Client: What is the target, and where does the binder sit?

Consultant: It is the homeodomain-only protein of a teleost fish. The site combines a loop near its N-terminus with the faces of nearby helices. The structures and the effect of every edit are inferred from computed models, not measured.

Client: The target sequence is: MSANGNAALGVRLTEDQVKVLEENFTKVSKHPDETTLMLIAAECGLSEEQTAVWFRMRNAQWRKAEGLPAELGSVKD

The starting nanobody, numbered sequentially along its chain, is: QVQLVESGGGLVQSGDSLRLSCTASGRSFDILGFGWYRQAPGKRRELVADIGVLGGTNYADSVKGRFTISRDNTKDTVYLQMNSLKPEDTAVYYCNAQDIFTAKEYWGKGTQVTVSS

In silico complex, binder last:
Amino acid sequence: MSANGNAALGVRLTEDQVKVLEENFTKVSKHPDETTLMLIAAECGLSEEQTAVWFRMRNAQWRKAEGLPAELGSVKD
Amino acid sequence: QVQLVESGGGLVQSGDSLRLSCTASGRSFDILGFGWYRQAPGKRRELVADIGVLGGTNYADSVKGRFTISRDNTKDTVYLQMNSLKPEDTAVYYCNAQDIFTAKEYWGKGTQVTVSS
Repeated sequence: MSANGNAALGVRLTEDQVKVLEENFTKVSKHPDETTLMLIAAECGLSEEQTAVWFRMRNAQWRKAEGLPAELGSVKD
Repeated sequence: QVQLVESGGGLVQSGDSLRLSCTASGRSFDILGFGWYRQAPGKRRELVADIGVLGGTNYADSVKGRFTISRDNTKDTVYLQMNSLKPEDTAVYYCNAQDIFTAKEYWGKGTQVTVSS
């Protein structure tokens, strides 16, 4: 989505945005469905793509800290 | 704690090219988003270019077509290739990194770029 101007997490995140993302990750779901991603994105003022990328990376970090394999699609290009 | 070290600045003539480098240490490079900012005397610091954790880029209108930001995760380094330099590009250029999980930002000390007529 290069025309959107918000390429995946190339934009600064505010502390408030991170707080919303982290609270949802820890307290609601580590794997939000499409509707939940839309709601989180709207609350943060982020695109759904940015929100999905954040959750994918956060899961990879969490699994690494737990000694688990990274989630599907976490291999760096 | 992330440390950022810029290099590659200098004095050049209008029309010349320079490549700035920013090497990061202290945390996993792949969770950091990066940006290059610049500040000329008497002006506000402005974003020049940024690059996301998955490689998406943005540029200020004033540098589009002339500057290219890139990242090399094997060297923990971000680059700013600056072509067709103009006197108006004269500034201190700063590397910025943001941890995408905490929003914490880290700044380099800056490197001077001076473009003479």

Is I to Y at position 31 bad news for binding?

Consultant: No, the prediction is good news. In CDR1, the binder's I31 only grazes target M57, whereas tyrosine rests against both M57 and Q61. The larger ring probably covers more of that helix. This becomes the best design so far, and each new design is built on and compared with whichever holds that place.

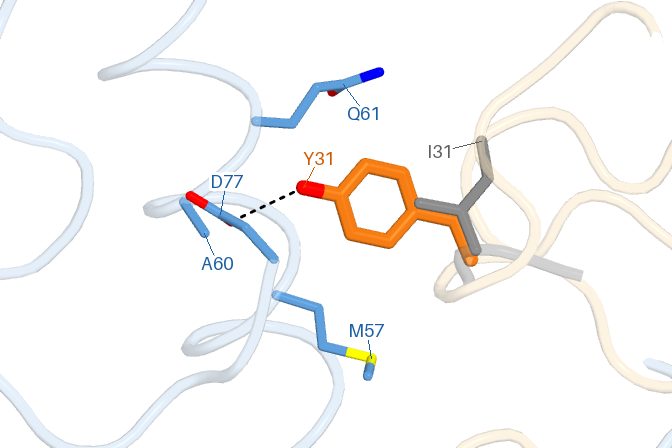
I to Y at position 31 near target M57 and Q61, with the old side chain gray, the new one orange and target residues blue. Here and below, any dashes link polar atoms that lie close in one sampled model; the discussion ignores those that don't recur across predictions.

Client: Sort G to S at position 56: stronger binder, weaker binder or no change?

Consultant: Essentially no predicted change. This CDR2 glycine brushes target A8, and serine makes no lasting contact, so little seems to be at stake. The edit is set aside.

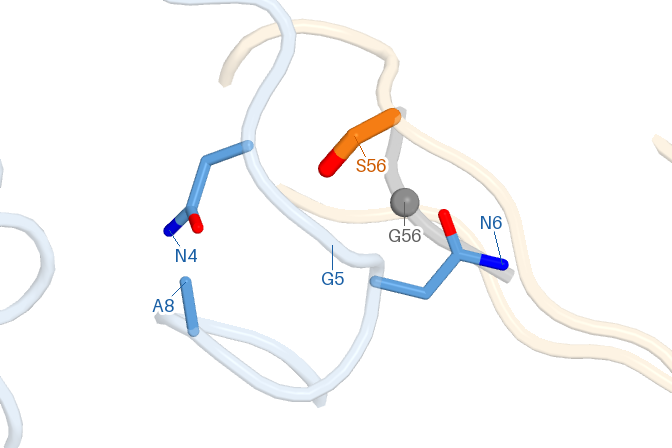
G to S at position 56, with target N6 and A8.

Client: Is Y to R at position 31 tolerated without loss of affinity?

Consultant: No, predicted affinity falls. Arginine gives up the tyrosine's contact with target M57 and only skims Q61, and the pose shifts. A flexible, charged chain seems a poor substitute for a broad ring, so Y31 stays.

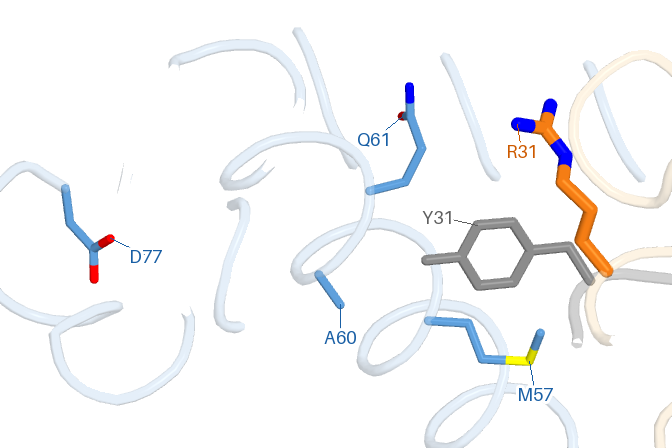
Y to R at position 31, with target M57 and Q61.

Client: Does L to E at position 54 hurt binding?

Consultant: No, it is predicted to help. Like leucine, the CDR2 glutamate leans on the target's V53, and it adds a salt bridge to target R56. That pairing may help here, though the pose also moves, which clouds the cause. The edit is carried forward.

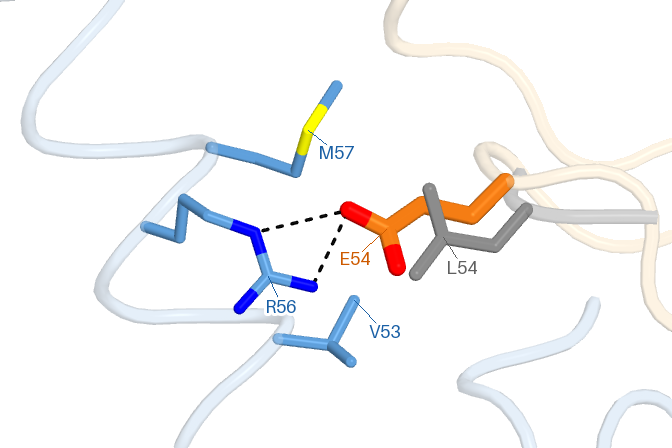
L to E at position 54, with target V53 and R56.

Client: Stronger, weaker or unchanged with G to R at position 33?

Consultant: About unchanged in the prediction. Glycine has no steady contact, while this CDR1 arginine lies along target G10, V11 and R12 and hydrogen-bonds to the backbone of G10 and V11. But it brings its positive charge close to R12, and binder D50 loses contact with V11. Gains and costs may cancel, and G33 remains.

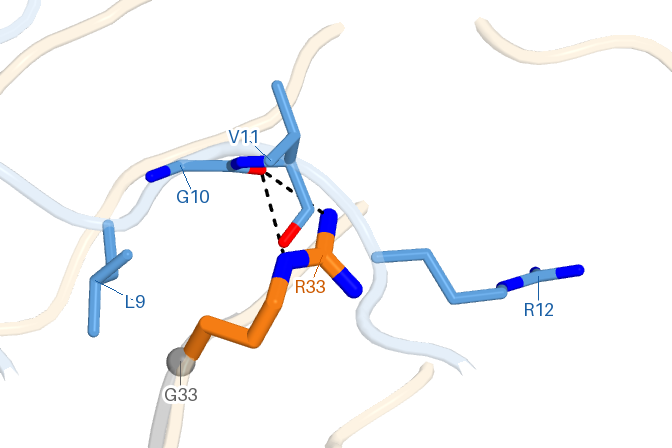
G to R at position 33, with target G10, V11 and R12.

Client: Can the binder take G to Y at position 35 with F to L at position 101?

Consultant: Yes, and predicted affinity even improves. Where glycine offers no steady contact, CDR1's Y35 lies against target R12 and hydrogen-bonds to its backbone. In CDR3, L101 keeps the phenylalanine's partners, target W54, M57, R58 and Q61. The pose shifts, and binder N96 gains a hydrogen bond to R12. This design cannot divide the credit, and both edits join the best design so far.

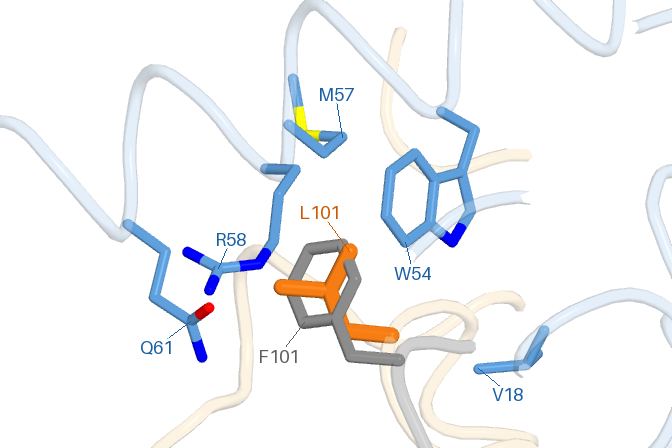
F to L at position 101, with target W54, M57, R58 and Q61.

Client: Is N to D at position 96, with L to R at position 101, bad news?

Consultant: Yes, very bad news for predicted binding. Binder D96 turns the hydrogen bond with target R12 into a salt bridge, but R101 loses target W54, M57 and R58, keeping only Q61. Abandoning that largely hydrophobic patch is the likelier cause, although neither edit is seen alone. Neither is kept.

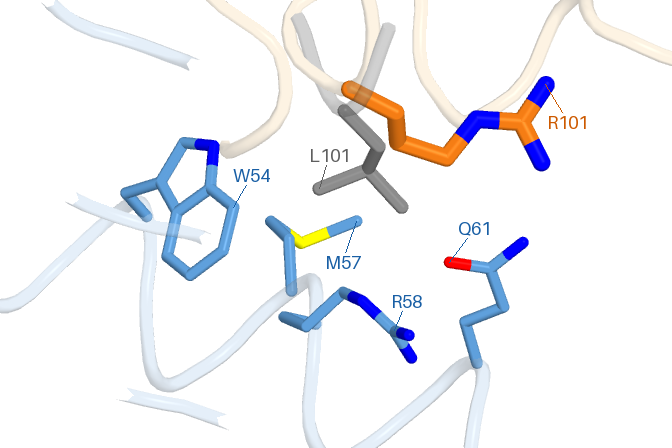
L to R at position 101, with target W54, M57, R58 and Q61.

Client: How would you sort D to R at position 50 with A to H at position 103?

Consultant: As a much weaker binder, by prediction. In CDR2, D50 and R50 both make only glancing contact with the target loop around G10. In CDR3, A103 fits against target E15 and V18; histidine trades V18 for T14 and hydrogen-bonds to the backbone of L13 and E15. The contacts don't explain so large a drop, and both edits are discarded.

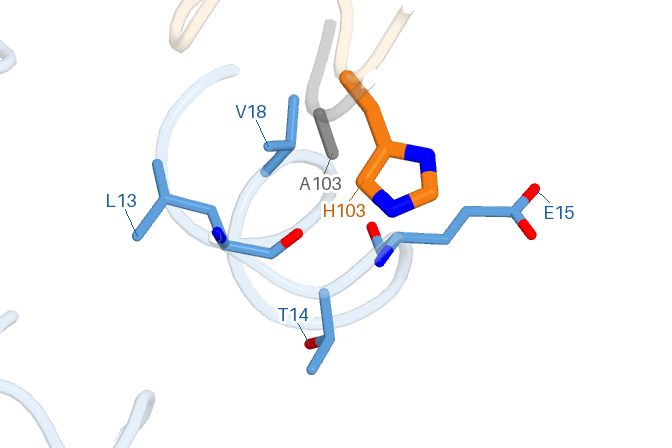
A to H at position 103, with target L13, T14, E15 and V18.

Client: Does affinity survive Y to W at position 35 with Q to I at position 98?

Consultant: No, it is expected to fall sharply. Binder W35 spreads over target G10, V11 and R12, moving its backbone hydrogen bond from R12 to G10. In CDR3, I98 still touches R12 but loses the glutamine's contact and hydrogen bond with target L13. Isoleucine's side chain cannot make that bond, which may matter, but either edit could be responsible. Both are dropped.

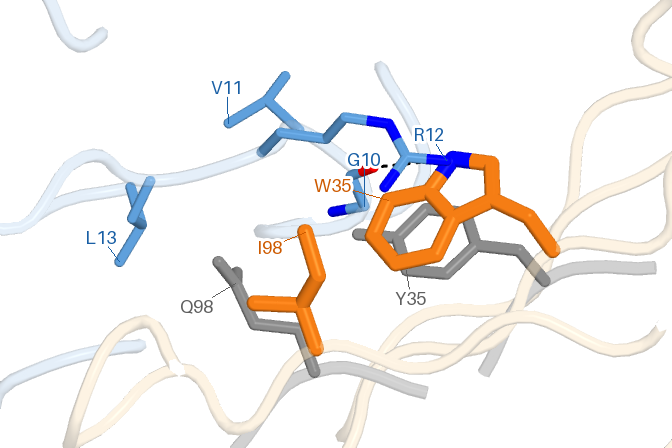
Y to W at position 35 and Q to I at position 98, with target G10, V11, R12 and L13.

Client: Is binding harmed by G to L at position 52 with G to S at position 56?

Consultant: No, modelled binding improves. Neither CDR2 glycine has a steady contact; L52 just reaches target V11, and S56 still has none. Binder N58 gains contact with target A8, while binder E54 loses its salt bridge and Q98 its contact with R12. Since S56 alone was neutral earlier, L52 or the combination may be shaping CDR2, but the direct contacts explain little. This is now the best design so far.

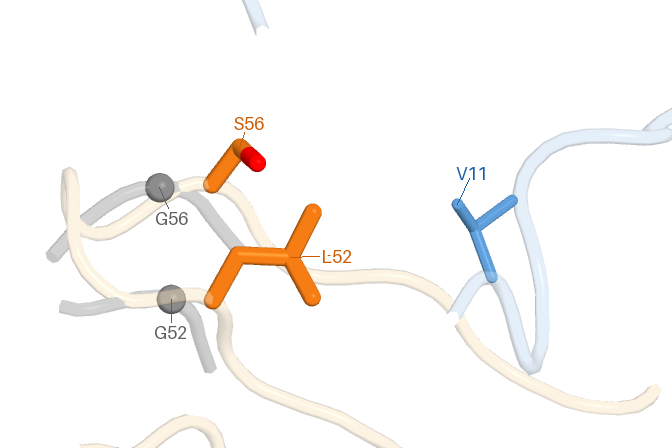
G to L at position 52 and G to S at position 56, with target V11.

Client: Which bin does Y to G at position 35 belong in?

Consultant: Far weaker predicted binding. Binder Y35 now covers target G10 and R12 and hydrogen-bonds to the V11 backbone, whereas glycine scarcely reaches R12. The pose shifts, and the binder loses the contact of L47 with target L9, of D50 with G10 and of Y31 with Q61. This lone edit suggests that the ring anchors the binder on the loop, so Y35 stays.

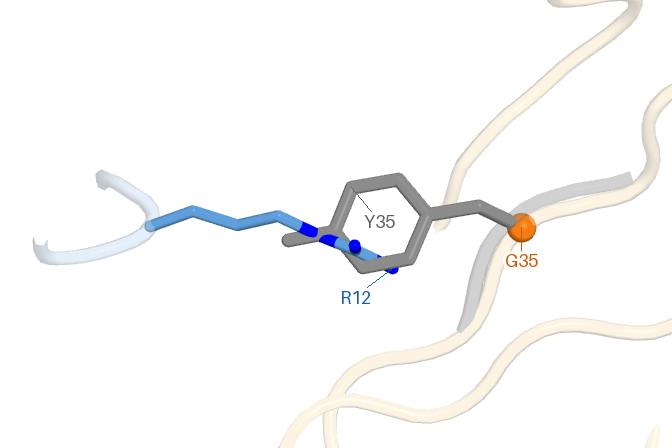
Y to G at position 35 near target R12, with the old binder laid onto the new pose.

Client: Is Y to H at position 31 tolerated?

Consultant: No, much of the predicted affinity is lost. Binder Y31 rests on target M57 and Q61 and here also hydrogen-bonds to the Q61 backbone. Histidine touches Q61 but loses that bond and M57, and the binder's V53 leaves M57 too. A smaller, more polar ring apparently cannot do the job, so it is not adopted.

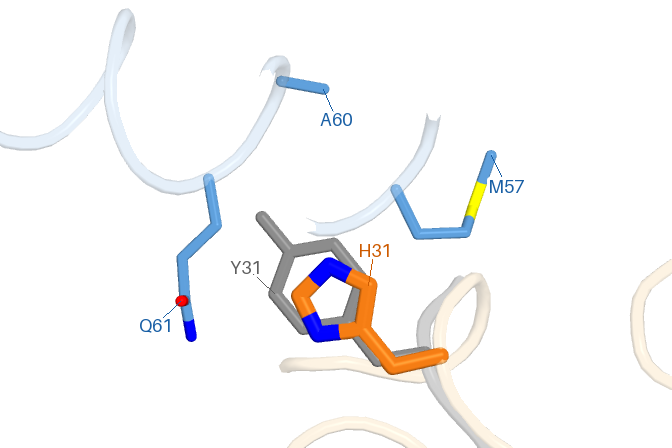
Y to H at position 31, with target M57 and Q61.

Client: Would D to T at position 50, with N to V at position 96, be bad for binding?

Consultant: Yes, very bad in the prediction. Binder D50 hydrogen-bonds to the backbone of target G10, and N96 to target R12; the replacements make only faint contact. Threonine may lack the reach, and valine has no polar side-chain group. The share of each is unknown, and neither is retained.

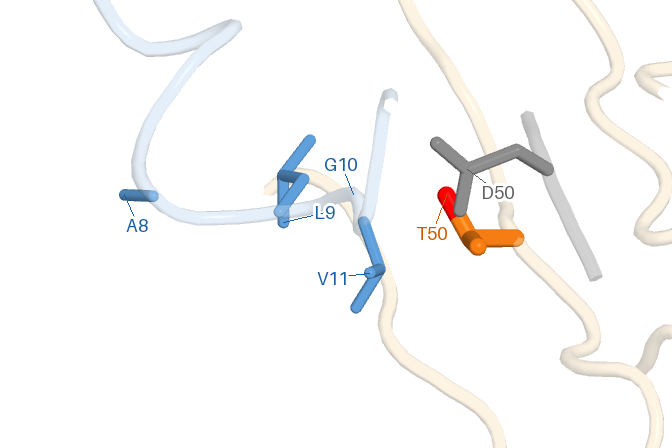
D to T at position 50, with target L9, G10 and V11.

Client: Stronger, weaker or no change for Y to T at position 31?

Consultant: Much weaker, as modelled. Threonine hardly meets target M57 and loses Q61 altogether, hydrogen bond included. It is probably too short to span them as tyrosine does, so the best design so far stands.

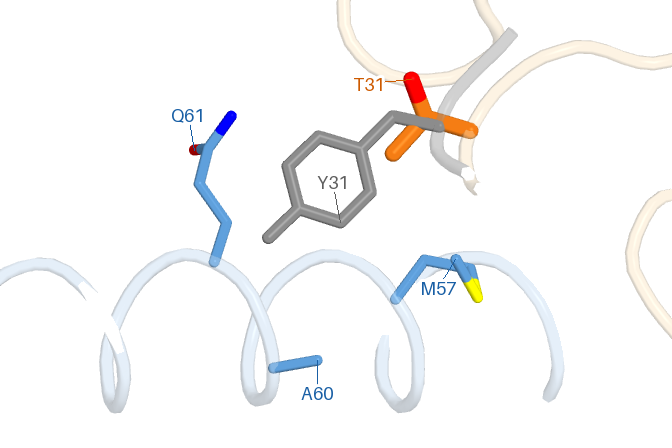
Y to T at position 31, with target M57 and Q61.

Client: Is affinity preserved with I to Q at position 100 and A to R at position 103?

Consultant: No, the computed loss is large. In CDR3, I100 nestles against target W54 and M57, and its backbone hydrogen-bonds to W54. Glutamine loses all this and only brushes target L9 and L13. Binder R103 extends from target E15 to T14, V18 and the L13 backbone, but in a different pose. Losing a hydrophobic anchor or adding bulk could each unseat CDR3. Neither edit goes forward.

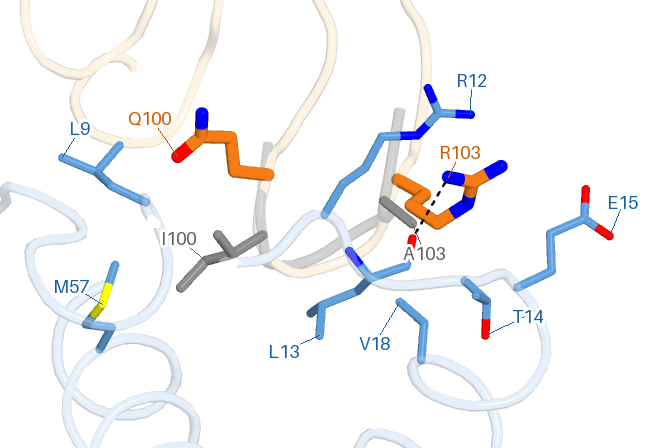
I to Q at position 100 and A to R at position 103, with target L13, E15, V18 and M57.

Client: Is Y to R at position 31, with Y to F at position 35, bad news?

Consultant: Yes, predicted binding weakens. Binder R31 keeps target M57 but loses Q61. F35 still covers target G10 and R12 but, lacking the hydroxyl, loses the bond to the V11 backbone. R31 alone was unfavorable earlier, so the cost of F35 is uncertain. Both tyrosines stay.

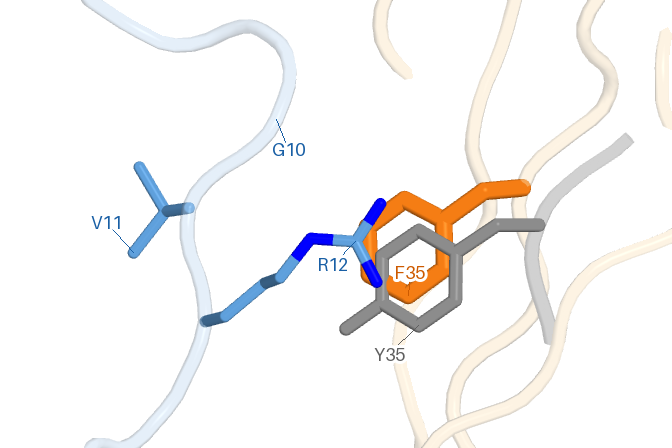
Y to F at position 35, with target G10, V11 and R12.

Client: How does E to S at position 54 sort?

Consultant: No real change is predicted. By now binder E54 touches the target's V53 but sits near the like charge of target E49, without its salt bridge. Serine sheds the charge and most of the contact, which may balance out. Glutamate stays, though it seems dispensable in this pose.

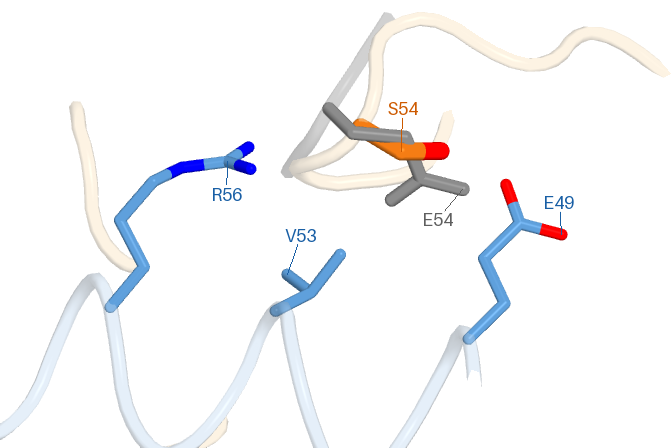
E to S at position 54, with target E49, V53 and R56.

Client: Which design is best overall?

Consultant: The one that adds L52 and S56 to Y31, Y35, E54 and L101. It is predicted to bind far better than the start, with a confidently modelled interface.

Its sequence is: QVQLVESGGGLVQSGDSLRLSCTASGRSFDYLGFYWYRQAPGKRRELVADILVEGSTNYADSVKGRFTISRDNTKDTVYLQMNSLKPEDTAVYYCNAQDILTAKEYWGKGTQVTVSS

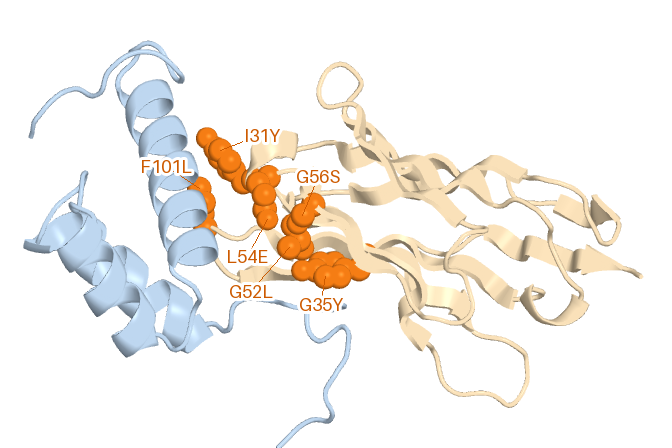
The final complex, with the target pale blue, the binder pale orange and side chains that differ from the start as orange spheres.

Client: What does this target want from a binder?

Consultant: The predictions favor a grip on both helix and loop. On the helix, they favor tyrosine at binder position 31, spanning target M57 and Q61, and hydrophobic side chains at 100 and 101 against target W54 and M57. On the loop, they favor tyrosine at binder position 35, with hydrogen-bonding partners around it: D50 for the target's G10 backbone, Y37 and N96 for R12, and Q98 for the L13 backbone. Binder E105 adds a salt bridge to R12, and positions 54 and 56 look more forgiving.

They disfavor arginine, histidine or threonine at 31 and glycine at 35. On evidence from paired edits only, they also caution against polar or charged residues at 100 and 101, bulk at 103, and replacing D50, N96 or Q98. Extra hydrogen bonds or salt bridges do not by themselves ensure better predicted binding.